# Fitting a minibinder to a DUF302 domain-containing protein

The binder covers a surface of its target, a DUF302 domain-containing protein, that stretches from one helix, across a short loop and exposed strands, to the start of another helix. This surface offers a mixture of charged side chains, nonpolar groups and bare backbone. The binder has 63 residues and meets it with its second and third helices.

Target sequence: MMETREIEANDIEANGTEANDKERAMTTPTEPIAIATKVTGTFDDVVTRTRAALAELGFGILTEIDMQATLKAKLDEDMEKYLILGACNPPLAHRAVSVDRQIGLLLPCNVVVREDTTTENSFFVEAMNPALMVQVSGEPGLESVAADAAVKLRAAVDSLI

Starting binder: SREEVKRRIREAKSVDEADDIASQAYPDPKALLDAGDMDGLDEALDYKDELHKLIFEVFIYNQ

In silico complex, binder last:
Amino acid sequence: MMETREIEANDIEANGTEANDKERAMTTPTEPIAIATKVTGTFDDVVTRTRAALAELGFGILTEIDMQATLKAKLDEDMEKYLILGACNPPLAHRAVSVDRQIGLLLPCNVVVREDTTTENSFFVEAMNPALMVQVSGEPGLESVAADAAVKLRAAVDSLI
Amino acid sequence: SREEVKRRIREAKSVDEADDIASQAYPDPKALLDAGDMDGLDEALDYKDELHKLIFEVFIYNQ
């Protein structure tokens, strides 16, 4: 069970950065957390275009969290436009759950549309990178479904520019 | 009819069949976007989301 390459649990405490730099470059590539782009438009236009792009690749929206509205309503706190879309491709989700029932902890695949506060009329569109399902769960049986999902999410996100 | 589409999804033998039924039930979002029919696009996307929620309930939740 003990993987000397299982860095996450011990890496924060073990060494900061000094002893592992060379081995990290060779053995533990960190997958990006997001498949992402920036999109120009009004917020509503960007959200609708994102939903349309996801739909073309077979993703429908199961859940929606308006973070800006929620923080204002619950805490009287202001923040930038920030919408979380829970996107699901049913055949892919069914395959993932069939491999590992616990994977529902990481589903649906969230897609965030949030304001770039440094640039007017500009928004990040960020889909969770499905490769993280494999990396976090440690289930190699999820590699093919994660790869298929990533291809589709990359295509959807890239179509926005 | 939309109720008939939902019935077919509930009776589908697999998630792939259900997904196929759903994908044929709403107008193509890309075509609506390209045509500038934003009201039609919003309606199609809402219907797609509704059908996906049903598929999830039938084939993933009830497994």

All structures and outcomes here are computed predictions, plausible but untested by experiment. Each mutant is built from, and compared with, the best design so far, called the reference. Mutations are always in the binder and carry forward only when the mutant becomes the reference.

## 1. Positions 45 and 52

With valine in place of Leu45 and alanine in place of His52, predicted binding remains comparable, and the reference stands. In helix 3, Val45 still touches target Arg51 but no longer reaches Ala52. The new alanine keeps contact with target Gly60 but loses Pro90 and a hydrogen bond to the Gly58 backbone. The contacts do not explain why these losses cost so little.

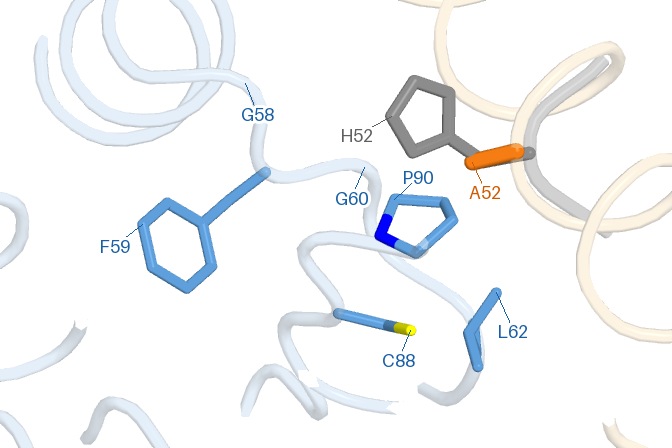
Alanine (orange) replaces His52 (gray) near target Gly58, Gly60 and Pro90 (blue). Each close-up shows one of several predicted models, with close polar atoms joined by dashes; some don't hold up in repeat predictions, and the text doesn't count them.

## 2. Positions 46 and 48

The mutant with glutamate in place of Asp46 and glutamine in place of Lys48 is predicted to bind more tightly and becomes the reference. Position 46 gives up its salt bridge to target Arg51. Gln48 rests on target Ala55, as lysine does, but also hydrogen-bonds to its backbone. Binder His52 trades its bond to target Gly58 for bonds to the Gly60 and Cys88 backbones. Satisfying these backbone groups may outweigh the lost charge pair.

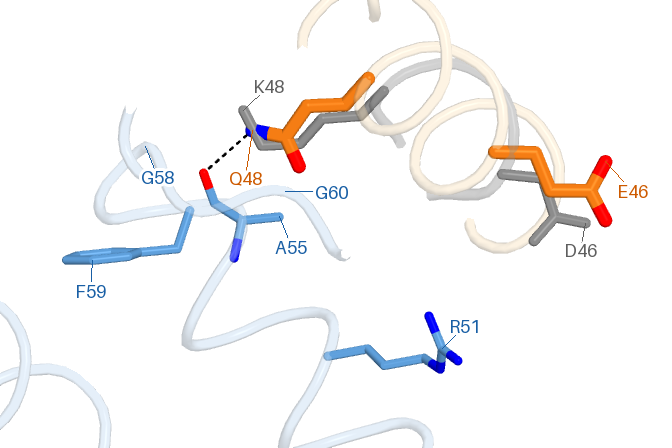
Glutamine replaces Lys48 and glutamate replaces Asp46 near target Arg51 and Ala55.

## 3. Positions 48, 49 and 52

Modelled with phenylalanine in place of both Gln48 and His52, and asparagine in place of Asp49, the binder appears far weaker. The rings spread over the target's loop and strands but cannot form the hydrogen bonds of the side chains they replace. Neutral Asn49 retains the bond to the target's Ile61 backbone but loses the Arg51 salt bridge. Extra packing apparently cannot repay the combined polar losses.

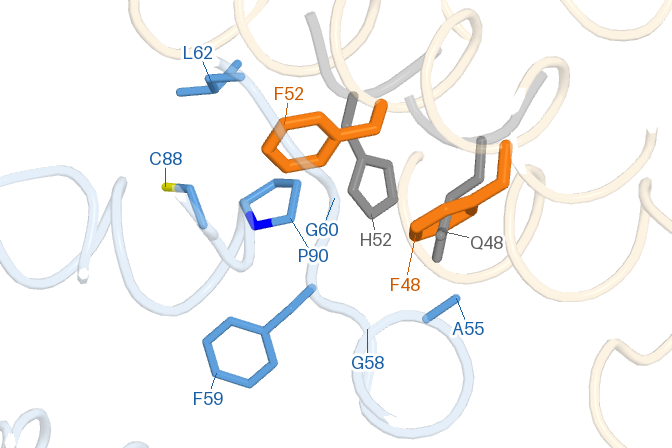
Phenylalanines replace Gln48 and His52 near target Ala55, Gly60 and Cys88.

## 4. Positions 29 and 60

With lysine in place of Pro29 and tyrosine in place of Ile60, predicted binding deteriorates sharply. In the reference, Pro29 in helix 2 touches target Ala55, while Ile60 lies against target Pro90, Ala93 and His94. Tyrosine may be too bulky there, but the mutant has no reliable docked arrangement to inspect.

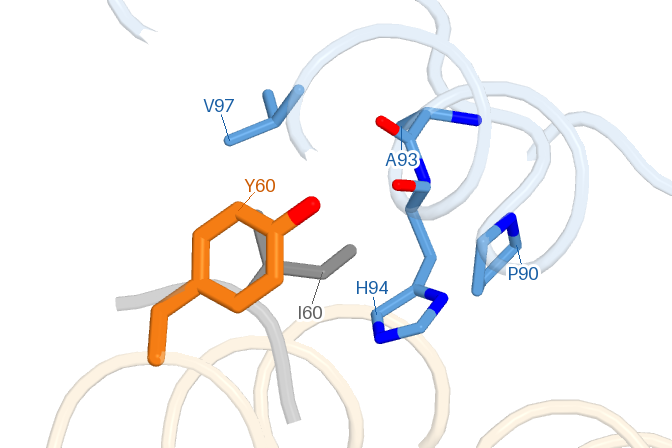
Tyrosine replaces Ile60 near target Pro90, Ala93 and His94, overlaid on the reference pose.

## 5. Positions 48 and 60

The mutant with aspartate in place of Gln48 and phenylalanine in place of Ile60 is expected to bind less tightly. Asp48, shorter and without a side-chain donor, loses the hydrogen bond to target Ala55 and only grazes the surface. Phe60 keeps target Ala93 and His94 but misses Pro90. Either mutation could be responsible.

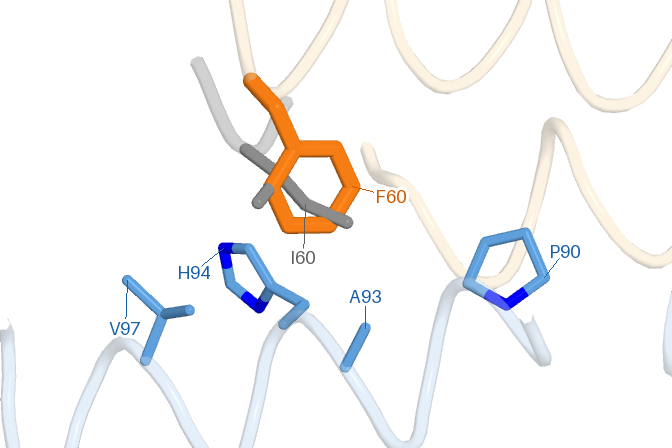
Phenylalanine replaces Ile60 near target Pro90, Ala93 and His94.

## 6. Positions 27 and 56

Modelled with arginine in place of Pro27 and methionine in place of Phe56, the binder appears stronger and becomes the reference. Position 27 makes no lasting target contact with either residue. Phe56 touches only target Leu62, whereas Met56 also reaches Cys88, Pro90 and Ala93. A flexible nonpolar chain plausibly follows this uneven patch better than a rigid ring, although Arg27 may also contribute.

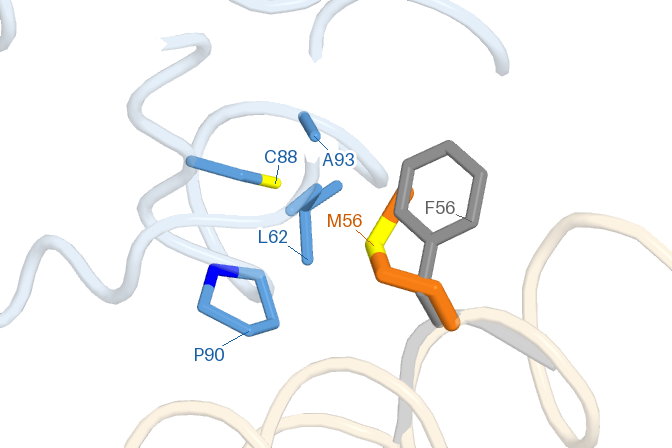
Methionine replaces Phe56 near target Leu62, Cys88, Pro90 and Ala93.

## 7. Positions 22, 23 and 42

With isoleucine in place of Ala22, glutamine in place of Ser23 and lysine in place of Asp42, predicted binding deteriorates. None of the original residues holds a steady target contact, and the two helix 2 replacements add little. Lys42 gains a salt bridge to target Asp44 and touches Thr48. However, binder Gln48 and His52 lose their bonds to target Ala55 and Cys88, respectively, which may outweigh that gain.

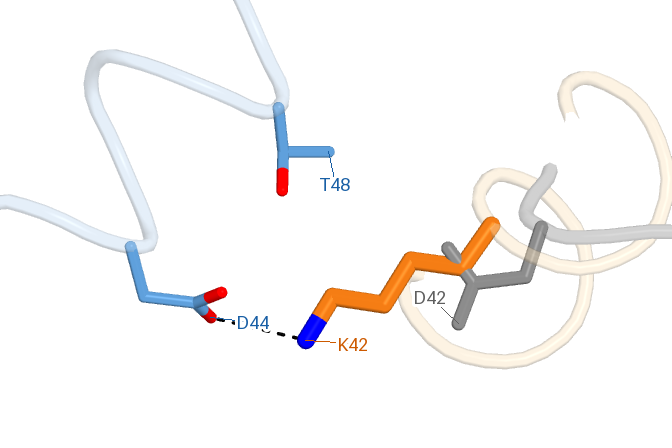
Lysine replaces Asp42 near target Asp44 and Thr48.

## 8. Positions 45 and 56

The mutant with valine in place of Leu45 and phenylalanine in place of Met56 is predicted to bind far less tightly. Val45 preserves the contact with target Arg51, but Phe56 keeps only target Leu62, abandoning Cys88, Pro90 and Ala93. Together with mutant 6, this points to methionine's reach as valuable, though neither mutant isolates it.

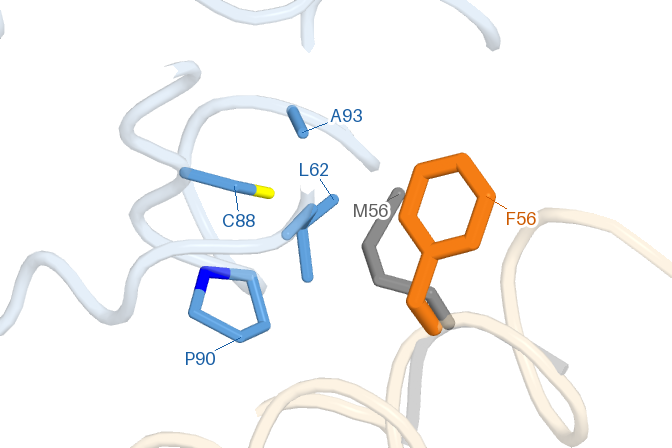
Phenylalanine replaces Met56 near target Leu62, Cys88, Pro90 and Ala93.

## 9. Positions 16 and 30

Modelled with arginine in place of Asp16 and glutamate in place of Lys30, the binder appears far weaker. Both mutations reverse charges in helix 2. Position 16 loses a glancing contact with target Pro91. Lys30 lies against target Glu56 and bonds to it through the binder's backbone, whereas Glu30 pairs with target Arg154 in a different pose. Repulsion from Glu56 may encourage the shift.

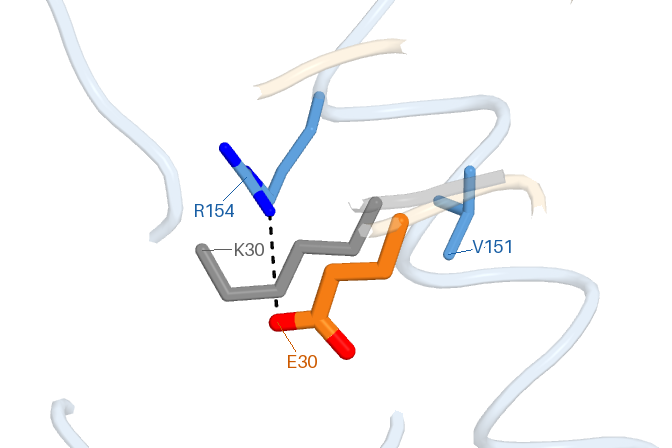
Glutamate replaces Lys30 near target Val151 and Arg154, with the reference overlaid on the mutant's pose.

## 10. Positions 15 and 29

With serine in place of Val15 and tyrosine in place of Pro29, computed binding deteriorates. Val15 nestles against target Pro90, Pro91 and His94. Serine hydrogen-bonds to the histidine but leaves both prolines, whose nonpolar rings probably favor valine. Position 29 also loses target Ala55, so the cost may be shared.

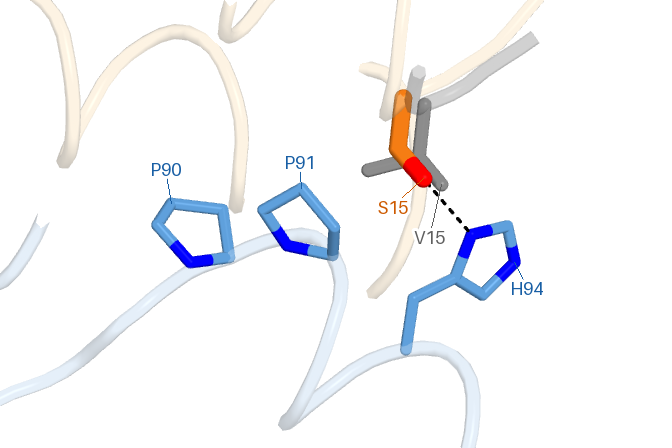
Serine replaces Val15 near target Pro90, Pro91 and His94.

## 11. Positions 28 and 63

The mutant with alanine in place of Asp28 and arginine in place of Gln63 is expected to bind far less tightly. Ala28 removes a negative charge near target Glu56, which should help, and the previously free terminal position now brushes target Arg101. Yet binder Lys30 and His52 lose hydrogen bonds to target Glu56 and Cys88, respectively. The direct contacts do not explain so large a decline, and an altered seating of the helices may be involved.

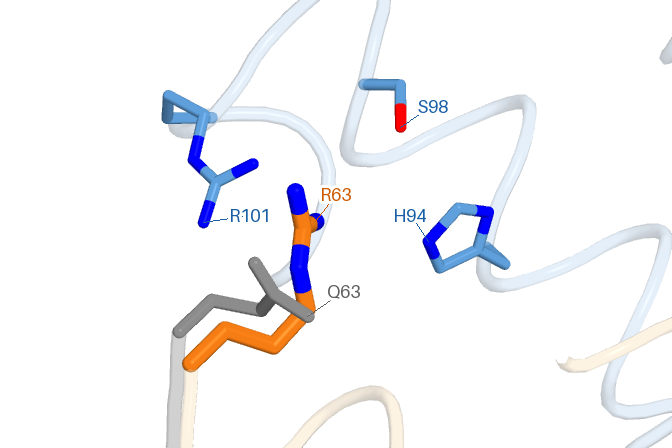
Arginine replaces Gln63 near target His94, Ser98 and Arg101.

## 12. Positions 45 and 52

Modelled with isoleucine in place of Leu45 and serine in place of His52, the binder appears weaker. Ile45 keeps target Arg51 and adds Ala52. Ser52 scarcely reaches the target and loses histidine's bonds to the Gly60 and Cys88 backbones. That loss is a plausible cause, but alanine is tolerated in mutant 1, so histidine's value may depend on the surrounding sequence.

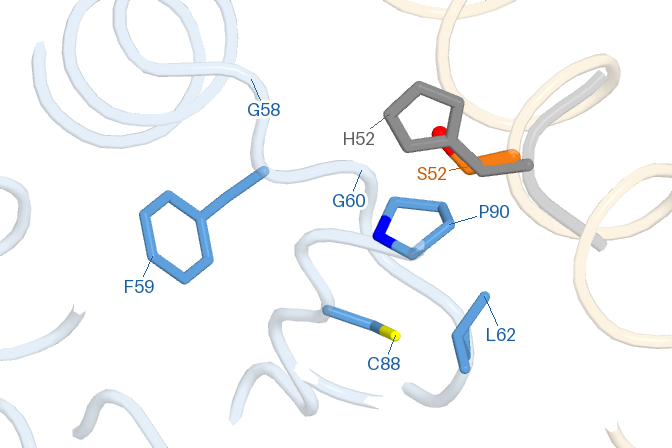
Serine replaces His52 near target Gly60, Cys88 and Pro90.

## 13. Positions 15, 49 and 63

With phenylalanine in place of both Val15 and Asp49, and tryptophan in place of Gln63, predicted binding deteriorates greatly. No dependable complex emerges. In the reference, Val15 covers target Pro90, Pro91 and His94, Asp49 links target Arg51 and the Ile61 backbone, and Gln63 is free. Phenylalanine offers neither of aspartate's polar interactions, though added bulk elsewhere could also matter.

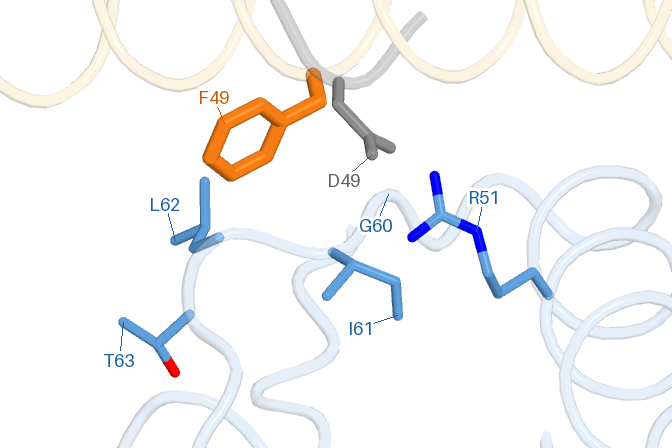
Phenylalanine replaces Asp49 near target Arg51, Ile61 and Leu62.

## 14. Positions 19, 29 and 46

The mutant with serine in place of Asp19, glutamate in place of Pro29 and aspartate in place of Glu46 is predicted to bind more tightly and becomes the reference. Ser19 maintains contact with target Pro91 without placing a charge against its ring. Asp46 restores the salt bridge to target Arg51. Position 29 leaves target Ala55, which binder Tyr26 now covers.

Binder Arg27 takes over from Lys30 at target Glu56, forming a salt bridge and a hydrogen bond to its backbone, while binder Asp28 no longer sits close to that acid. Better charge pairing probably helps, but the credit cannot be divided among the mutations.

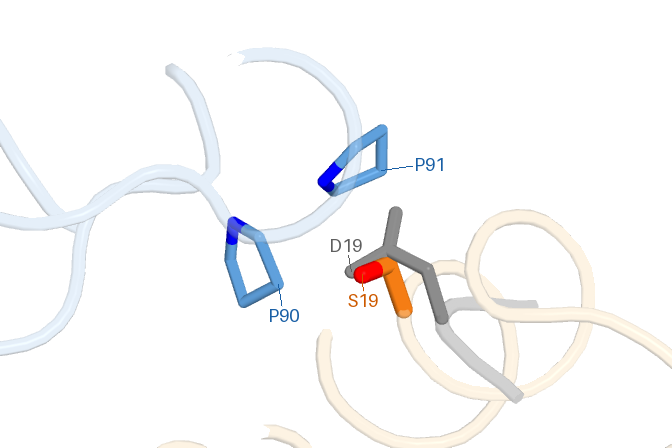
Serine replaces Asp19 near target Pro90 and Pro91.

## 15. Positions 45, 49 and 55

Modelled with valine in place of Leu45, leucine in place of Asp49 and glutamine in place of Ile55, the binder appears far weaker and cannot be placed with confidence. Valine shortens the side chain facing target Arg51 and Ala52. Leucine cannot reproduce aspartate's bonds to target Arg51 and Ile61, and glutamine puts a polar group where isoleucine meets target Pro90. The latter two mismatches are likely contributors.

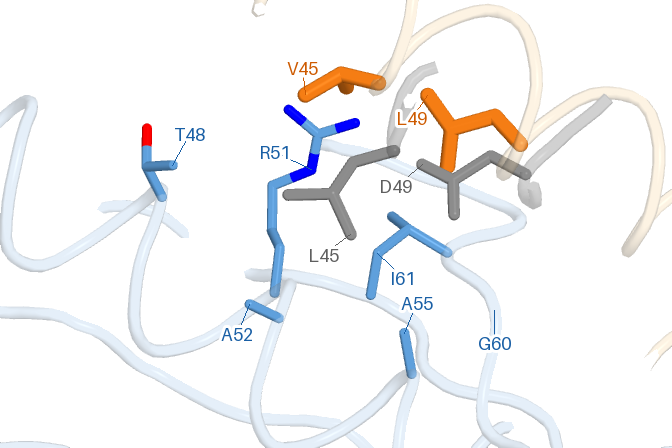
Leucine replaces Asp49 and valine replaces Leu45 near target Arg51, Ala52 and Ile61, overlaid on the reference pose.

## 16. Positions 19 and 49

With isoleucine in place of Ser19 and tryptophan in place of Asp49, computed binding deteriorates sharply. Ile19 adds target Pro90 to the existing Pro91 contact. Trp49 still hydrogen-bonds to the target's Ile61 backbone, but the Arg51 salt bridge disappears, and binder Lys53 leaves target Leu62. As in mutant 3, the hydrogen bond seems insufficient without the charge.

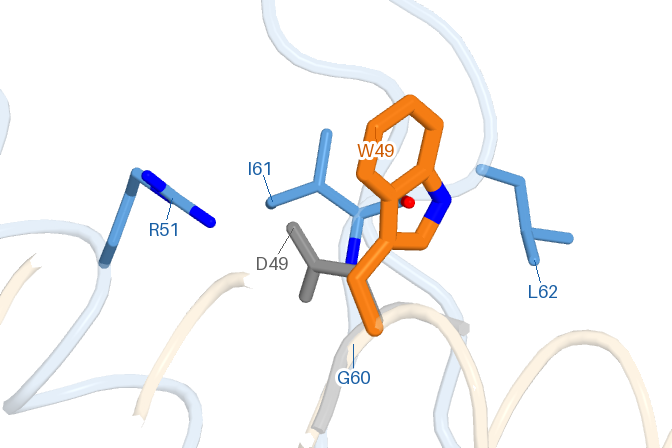
Tryptophan replaces Asp49 near target Arg51, Ile61 and Leu62.

## What the target asks of a binder

The best design is mutant 14, predicted to bind far better than the start and modelled with a confident interface. It carries Ser19, Arg27, Glu29, Gln48 and Met56, with position 46 back at aspartate.

Final binder: SREEVKRRIREAKSVDEASDIASQAYRDEKALLDAGDMDGLDEALDYQDELHKLIMEVFIYNQ

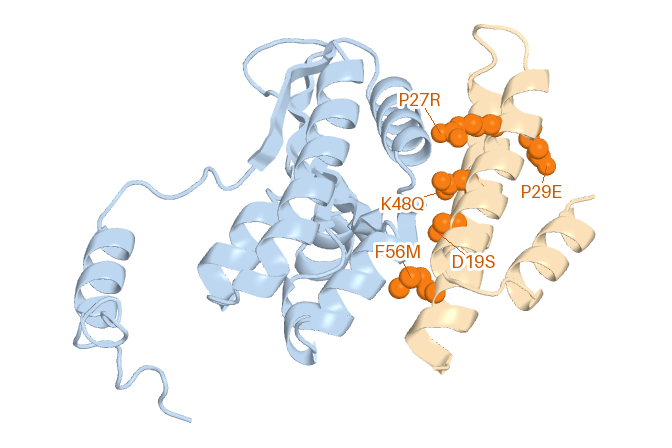
The final complex shows the target in pale blue and the binder in pale orange, with side chains that differ from the start as orange spheres.

The predictions favor a polar center on binder helix 3. Asp49 has the strongest support, since it engages both target Arg51 and the Ile61 backbone, and every mutant replacing it fares far worse, although always with other mutations present. Gln48 and, less decisively, His52 suit the target's exposed backbone by supplying hydrogen bonds.

On either side, the predictions favor nonpolar side chains of moderate size. Binder Leu45 lies on target Arg51 and Ala52, flexible Met56 spans target Leu62, Cys88 and Pro90, and binder Val15, Ile55 and Ile60 cover the target helix from Pro90 to His94. Complementary charges complete the interface, with binder Arg27 and Lys30 facing target Glu56, and binder Asp42 and Asp46 facing target Arg51.

The predictions disfavor designs with an acid at binder position 30, no charge at 49, or phenylalanine and similarly large rings at 15, 48, 52, 56 or 60. They also suggest judging each new contact by what it displaces, because added packing or a new salt bridge can accompany weaker predicted binding when central hydrogen bonds are lost.